Editing a minibinder against a putative bacterial acetyltransferase

Target sequence: MIKSIFSRFLLILAFYAPFGYRLRPWLHRIRGVKMGKNVWIAKAVYLDELHPEDIEIGDNSIINFRTTIYTHSYFGPRQKKSSGKVIIGKDVYVGPHCLILPGVKIGDCSVIKGGTVLTRNVPSHTFWGMPNPGPLATVTVPLTPGHTQEEFVKGLRPIKKKKVTPDATLD

Starting binder, 81 residues: HHHVNLTEQDREDFRQLLSEISAQLQIVLDLMAEAIASGDDDPNSPAMKELMDAAEKFVSLMKKMFKKFSEEELMVLLAEQ

A model of the two together, with the target as the first chain:
């Protein structure tokens, strides 16, 4: 309990600390995160508070700002520790605002586009991303004070899907 | 509980080490605030080295605390504060 609280304190410290090649990775390494050489951990990166020891990050990899890595399930049945392990290879770029779910493995030399929710393994040498978001429905009753969720849902008017054009930009 | 048998020397040792930890944490936080305010992100800067050394000392003191006292002893000692 007290050692777990210390690990969580170091997580908070690393969240705000300067020096993404030195101090932030070192703080997480003390928590038990397995890291290679020359890893960049940006500001506001969350590395699992419960099982940091189940995270591996290979040499030269970059975890960009506001990316979150979980090694325990947030949805559905809780997984065993061994099923929650996250492995990030060497020379991997993980873009900003990504969510990496438990059990994900990212192969060497891959690039994860910013804003990705990563639920599957990524092969090596792969540029991986999500399609751009788009309109789902017209809102006729707002979801704000003065209206209920039921009124909002009943007021939704579906929008026909358009053909999706691939977006190749990194940022 | 059954493993908590603390002497007055143990309490003195805890208070001294807690005081050292608290002082060292303040040094770390002050150095972090300075580096953040200056925008210094040079991995070879004197500010980075000073902060790293201070953080290493802080972690070393925390490890010393965990080595000297069990979690059960620490819970009793903290509750006495």
């Amino acid at each position: 309990m007290i050692k777990s609280i210390f690990s969580r304190f170091l997580l908070i410290l690393a969240f705000y600390a300067p020096f993404g090649y030195r101090l932030r990775p070192w703080l997480h390494r003390i928590r038990g995160v397995k890291m290679g050489k020359n890893v960049w951990i940006a500001k506001a990166v969350y590395l699992d508070e419960l099982h940091p020891e189940d995270i591996e990050i290979g040499d030269n990899s970059i975890i960009n700002f506001r990316t979150t890595i979980y090694t325990h399930s947030y949805f559905g049945p809780r997984q065993k520790k061994s099923s929650g392990k996250v492995i990030i290879g060497k020379d991997v770029y993980v873009g900003p605002h990504c969510l990496i779910l438990p059990g994900v493995k990212i192969g060497d030399c891959s690039v994860i586009k910013g804003g990705t929710v990563l639920t599957r393994n990524v092969p090596s040498h792969t540029f991986w991303g999500m399609p751009n978001p788009g309109p789902l429905a017209t809102v006729t009753v707002p979801l704000t004070p003065g209206h209920t969720q039921e009124e909002f849902v009943k007021g939704l008017r579906p929008i026909k899907k358009k053909k999706v054009t691939p977006d190749a930009t990194l940022d | 509980h059954h493993h908590v048998n603390l002497t007055e020397q143990d309490r003195e040792d805890f208070r001294q080490l807690l005081s050292e930890i608290s002082a060292q944490l303040q040094i770390v936080l002050d150095l972090m605030a300075e580096a953040i305010a200056s925008g210094d992100d040079d991995p070879n800067s004197p500010a980075m080295k000073e902060l790293m050394d201070a953080a290493e000392k802080f972690v070393s003191l925390m490890k010393k605390m965990f080595k000297k006292f069990s979690e059960e002893e620490l819970m009793v000692l903290l509750a006495e504060q």

The site is largely helical and hydrophobic. Target Ile2, Phe6, Phe9 and Leu13 lead to a loop bearing Pro18, Phe19, Tyr21 and Arg22, followed by a helix presenting Leu23, Trp26 and Ile30. The binder meets it with three helices and a loop. All structures and changes in binding here are computed, not measured. Each step edits the baseline, the best design so far; edited residues are the binder's, and their contacts are the target's.

We begin with Ala47Phe + Met48Phe, in helix 2. Ala47 grazes Phe19, while Met48 packs against Phe19 and Arg22. With these edits, the binder may well bind less avidly, by the model's account. The phenylalanines keep the same partners, so the contacts don't explain the loss.

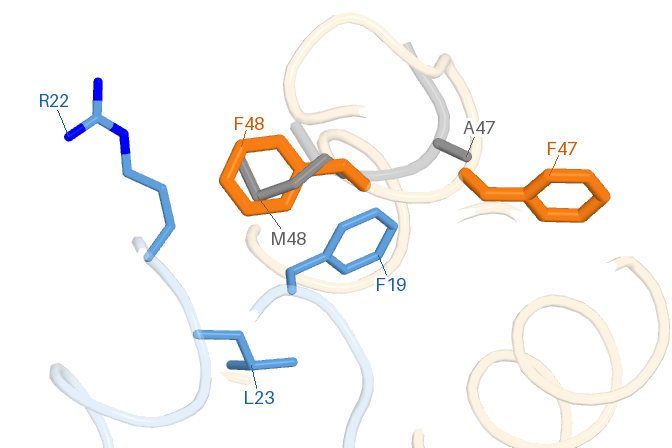
Met48Phe and Ala47Phe beside target Phe19, Arg22 and Leu23, with old side chains gray, new ones orange and target residues blue. Throughout, dashed lines are the polar contacts of just the one model drawn; only those that persist from model to model count as bonds in the text.

Next is Leu29Ile + Met32Gln + Ala35Glu + Glu56Gln. Leu29 brushes Leu13; Met32 lies against Leu13, Tyr16, Ala17 and Pro18; Ala35 meets Pro18 and Phe19; and Glu56 rests on Trp26. Together the edits appear to strongly disfavor predicted binding. The binder cannot be placed reliably, perhaps because polar groups at 32 and 35 would face a greasy patch.

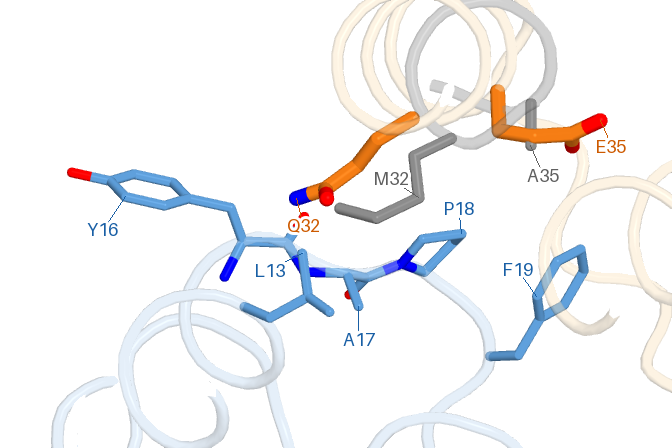
Met32Gln and Ala35Glu with target Leu13, Tyr16, Ala17, Pro18 and Phe19.

In Asp40Glu + Met48Tyr + Ser60Ala + Glu71Asp, Met48 changes again. Asp40 grazes Phe19, Ser60 has no lasting partner, and Glu71 hydrogen-bonds to the backbone of Met1 and Lys3. The prediction is a regression from the baseline. Glu40, Tyr48 and Ala60 behave like their predecessors, but Asp71 only skims Met1 and Ile2, and binder Met52 loses Leu23. The lost bonds or another ring at 48 could be responsible.

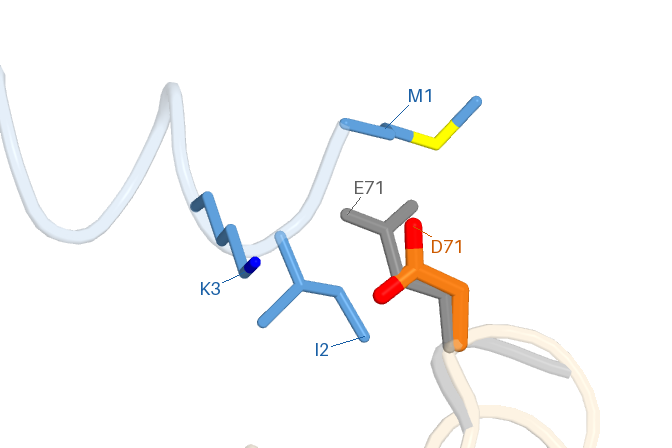
Glu71Asp beside target Met1, Ile2 and Lys3.

Ser45Thr + Ala55Gln + Glu56Met + Met75Phe alters light contacts, Ser45 with Phe19 and Ala55 with Leu23 and Trp26, and firmer ones, Glu56 with Trp26 and Met75 with Met1. So edited, the binder is expected to bind far less strongly. No dependable pose emerges. A polar amide at 55 may suit its hydrophobic neighbors poorly, though nothing isolates it.

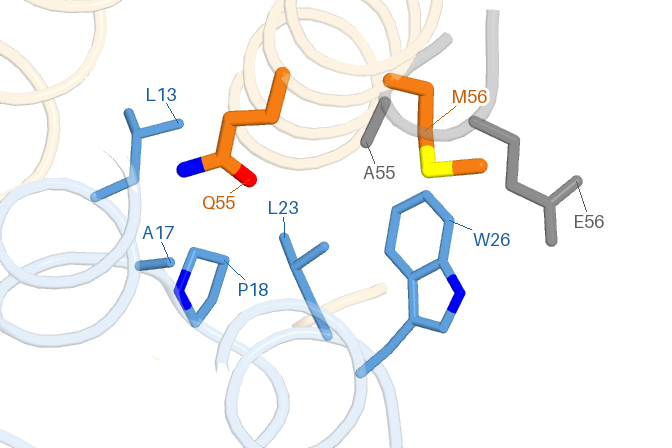
Ala55Gln and Glu56Met with target Leu13, Ala17, Pro18, Leu23 and Trp26.

Leu29Val + Glu71Trp replaces the leucine near Leu13 and the glutamate bonded to the target's N-terminal backbone. The pair comes out as sharply affinity-reducing in the calculation, and the binder's placement is uncertain. Tryptophan cannot accept hydrogen bonds as a carboxylate does, and β-branched valine is a poorer helix former; either could matter.

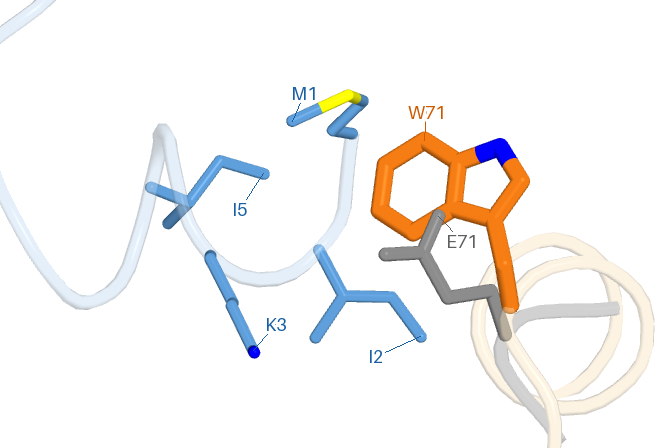
Glu71Trp with target Met1, Ile2, Lys3 and Ile5.

Met48Ser + Met52Ile changes the methionines covering Phe19 and Arg22, and Leu23 and Trp26, respectively. The modelled binder may well bind much less avidly, and no convincing complex forms. Presumably neither small serine nor branched isoleucine reproduces methionine's flexible reach.

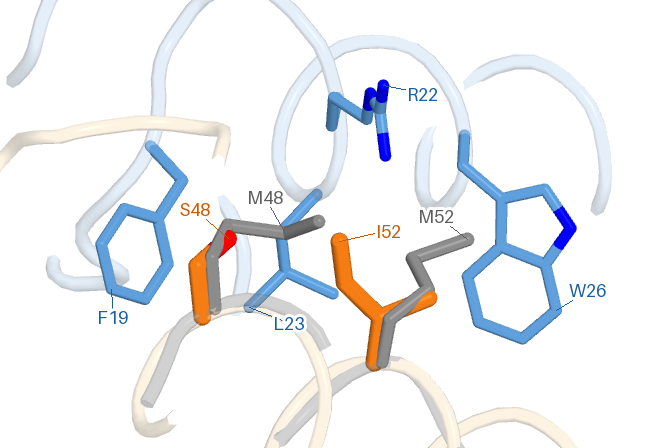
Met52Ile and Met48Ser with target Phe19, Arg22, Leu23 and Trp26.

Ala47Ser + Leu78Met involves residues that only brush Phe19 and Ile2, respectively. The pair appears roughly neutral for predicted binding. Ser47 still grazes Phe19 and Met78 has no steady partner, so little seems to be at stake. The baseline remains the starting design.

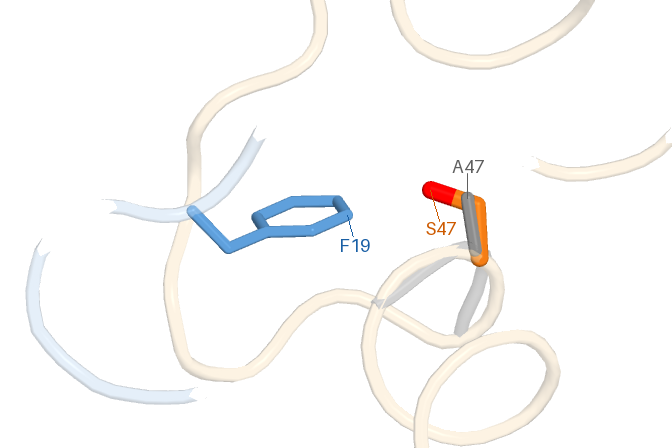
Ala47Ser beside target Phe19.

Pro43Asn + Glu71Asp changes a loop proline that just reaches Arg22 and the glutamate bonded to Met1 and Lys3. The model finds an improvement on the baseline, and both edits carry forward. Asn43 packs against Phe19, Tyr21 and Arg22 and hydrogen-bonds to the backbone of the latter two. Asp71 bonds to the Met1 backbone and packs on Ile2, while binder Ala35 loses Pro18. Asp71 also appeared in a losing combination, so the likelier source is Asn43, which offers polar groups that proline lacks.

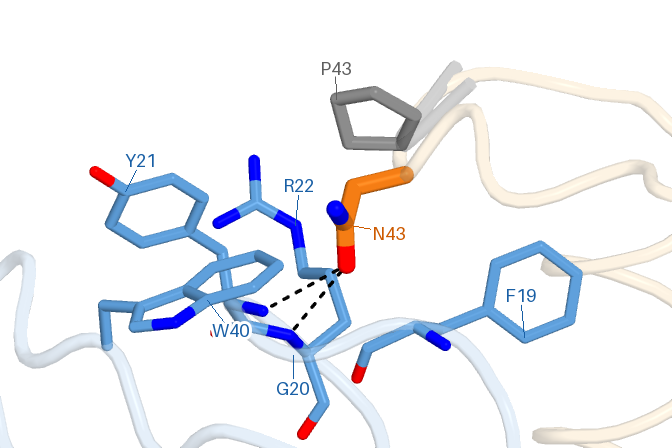
Pro43Asn with target Phe19, Gly20, Tyr21, Arg22 and Trp40.

Now comes Leu25Thr + Asp40Met. Leu25 packs against Phe9, and Asp40, in this baseline, against Phe19. With these edits the binder is expected to bind less strongly. Met40 keeps Phe19, but Thr25 makes no lasting contact, suggesting that it is too short to cover Phe9.

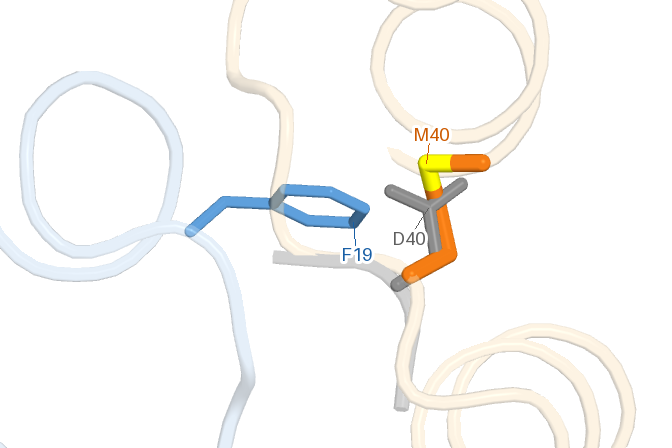
Asp40Met beside target Phe19.

Asp41Phe + Phe66Tyr replaces an aspartate bonded to the Phe19 backbone and a ring lying against Ile2, Lys3 and Phe6. The computed effect is strongly affinity-reducing. Phe41 loses the bond and finds no partner, and Tyr66 gives up Ile2. Binder Asp40, Ala55 and Phe58 also lose Phe19, Trp26 and Phe6, respectively, so both ends of the interface seem to loosen.

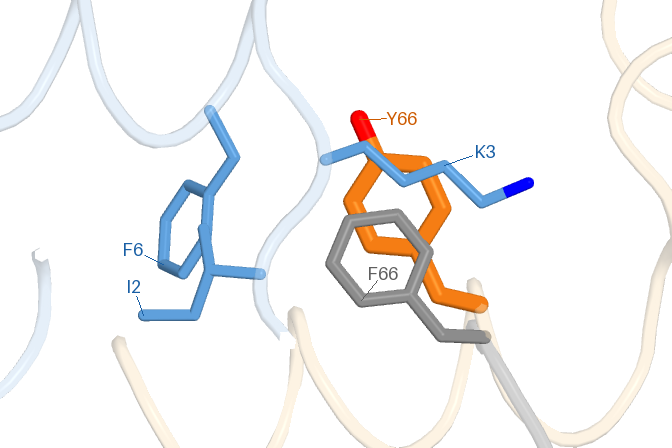
Phe66Tyr with target Ile2, Lys3 and Phe6.

Ala47His + Met52Val revisits the alanine near Phe19 and the methionine on Leu23 and Trp26. The binder may well bind far less avidly, the prediction says. His47 still only grazes Phe19, while Val52 meets Arg22 and Leu23 but misses Trp26. Binder Asn43 loses its backbone bonds and Asp40 loses Phe19. As with isoleucine, a shorter, branched residue at 52 may seat the helix poorly.

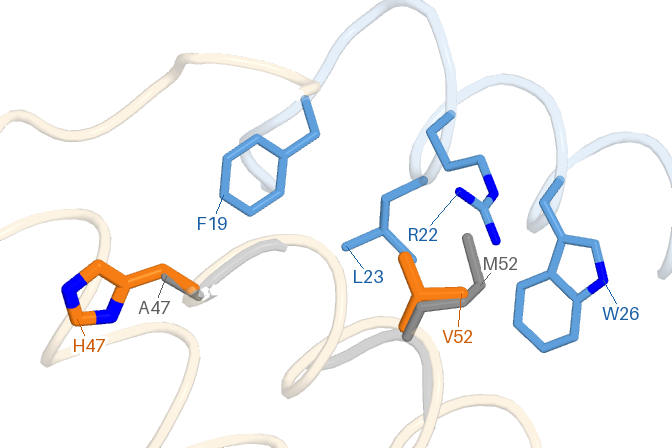
Met52Val and Ala47His with target Phe19, Arg22, Leu23 and Trp26.

In Ala35Ser + Phe66Pro + Asp71Ser + Leu78Lys, Ala35 starts against Phe19, Phe66 against Ile2, Lys3 and Phe6, and Asp71 bonded to Met1; Asp71 and, faintly, Leu78 also touch Ile2. Together these appear to heavily disfavor modelled binding. Ser35 adds Pro18, but Pro66 and Lys78 have no steady partners and Ser71 merely skims Ile2. Binder Val59 trades Ile30 for Phe6, Phe58 loses Phe6, and Asp40 loses Phe19. Proline probably distorts helix 2, besides removing a well-packed ring.

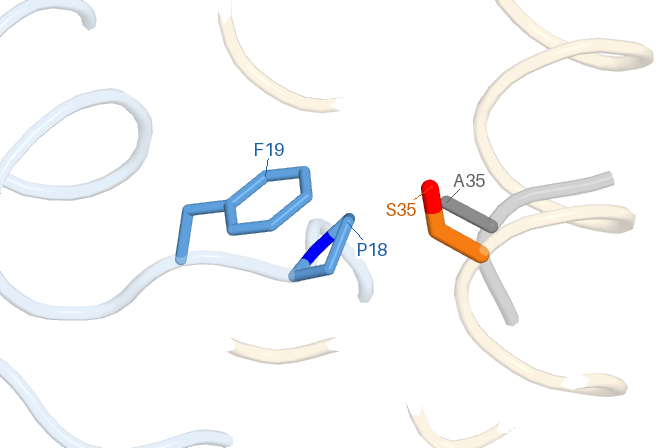
Ala35Ser beside target Pro18 and Phe19.

Met62Arg + Asp71Glu changes the methionine on Phe6 and the aspartate engaging Met1 and Ile2. The prediction is a large regression from the baseline. Arg62 still touches Phe6, and Glu71 bonds to the backbone of Met1 and Ile2, but binder Phe66 loses Phe6 and Leu74 loses Ile2. Since the starting design accommodates Glu71, I suspect the charge introduced at 62 among hydrophobic side chains.

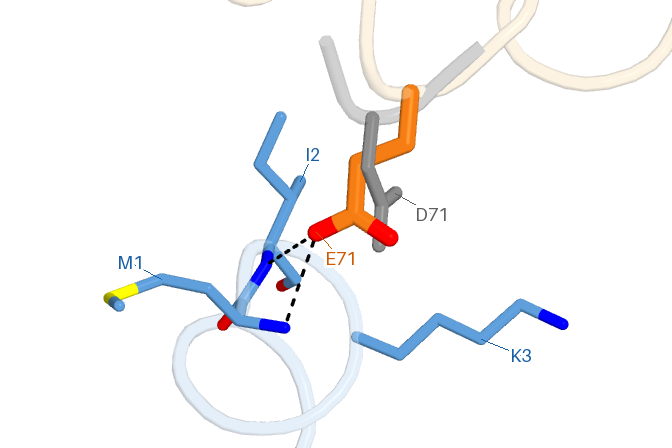
Asp71Glu with target Met1, Ile2 and Lys3.

Ala47Thr + Leu51Phe alters the alanine near Phe19 and a leucine nestled against Pro18, Phe19 and Leu23. The edited binder is expected to bind much less strongly. Both positions keep their partners, and only binder Asp40's packing on Phe19 is lost. The ring may crowd its pocket, but the contacts hardly explain so large a drop.

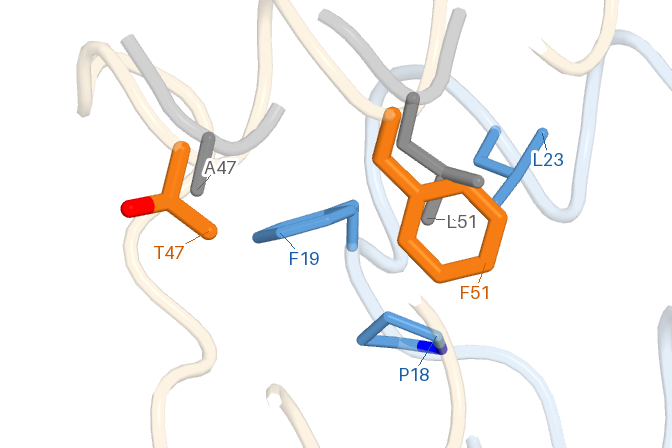
Leu51Phe and Ala47Thr with target Pro18, Phe19 and Leu23.

Then there is Leu29Phe + Asn43Asp + Ala55Met + Glu56Lys. Leu29 brushes Leu13, Asn43 bonds to the Tyr21 and Arg22 backbone, and Ala55 and Glu56 rest on Trp26. The set is computed to be affinity-enhancing and becomes the baseline. Asp43 retains the asparagine's contacts and adds a bond to the Gly20 backbone, as suits a carboxylate facing backbone amides. Met55 reaches Leu13, Leu23, Trp26 and Leu27, apparently filling space that alanine left empty. Phe29 only skims Phe9 and Leu13, Lys56 stays on Trp26, and binder Met32 loses Leu13. Asp43 and Met55 are plausible contributors, though neither is tested alone.

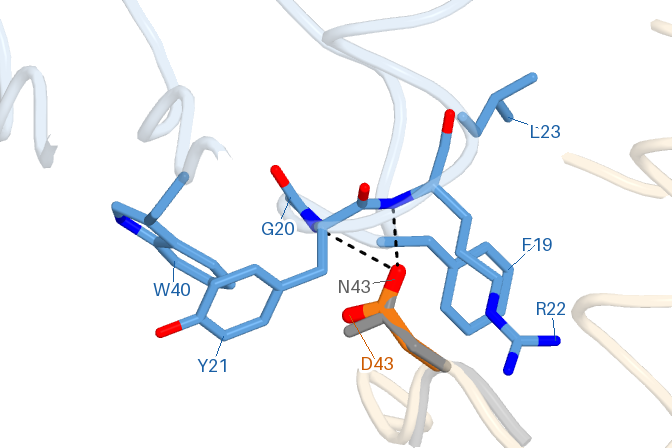
Asn43Asp with target Phe19, Gly20, Tyr21, Arg22, Leu23 and Trp40.

That design is the best of the run, with a confidently modelled interface and far better predicted binding than the start. It carries Leu29Phe + Pro43Asp + Ala55Met + Glu56Lys + Glu71Asp.

Final sequence: HHHVNLTEQDREDFRQLLSEISAQLQIVFDLMAEAIASGDDDDNSPAMKELMDAMKKFVSLMKKMFKKFSDEELMVLLAEQ

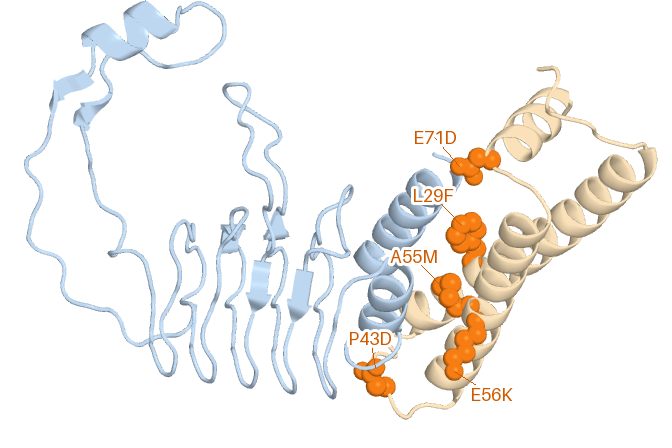
The final complex, with the target pale blue, the binder pale orange and side chains differing from the start as orange spheres.

For this target, the predictions favor a hydrophobic face with polar anchors at its ends. In helix 2, that means flexible methionines at 48, 52 and 55 over target Phe19, Leu23 and Trp26, Leu51 against Pro18, and Phe58, Met62 and Phe66 around Phe6. Helix 1 adds Leu25 on Phe9 and nonpolar residues at 32 and 35. The anchors are hydrogen-bond acceptors facing target backbone: Asp41 at Phe19, Asp or Asn at 43 along the same loop, and Asp or Glu at 71 by Met1.

With the caution that every edit came in company, the predictions argue against rings at 48 or 51, β-branched residues at 52, polar or charged groups in the hydrophobic face, tyrosine or proline at 66, and giving up the carboxylates at 41 and 71.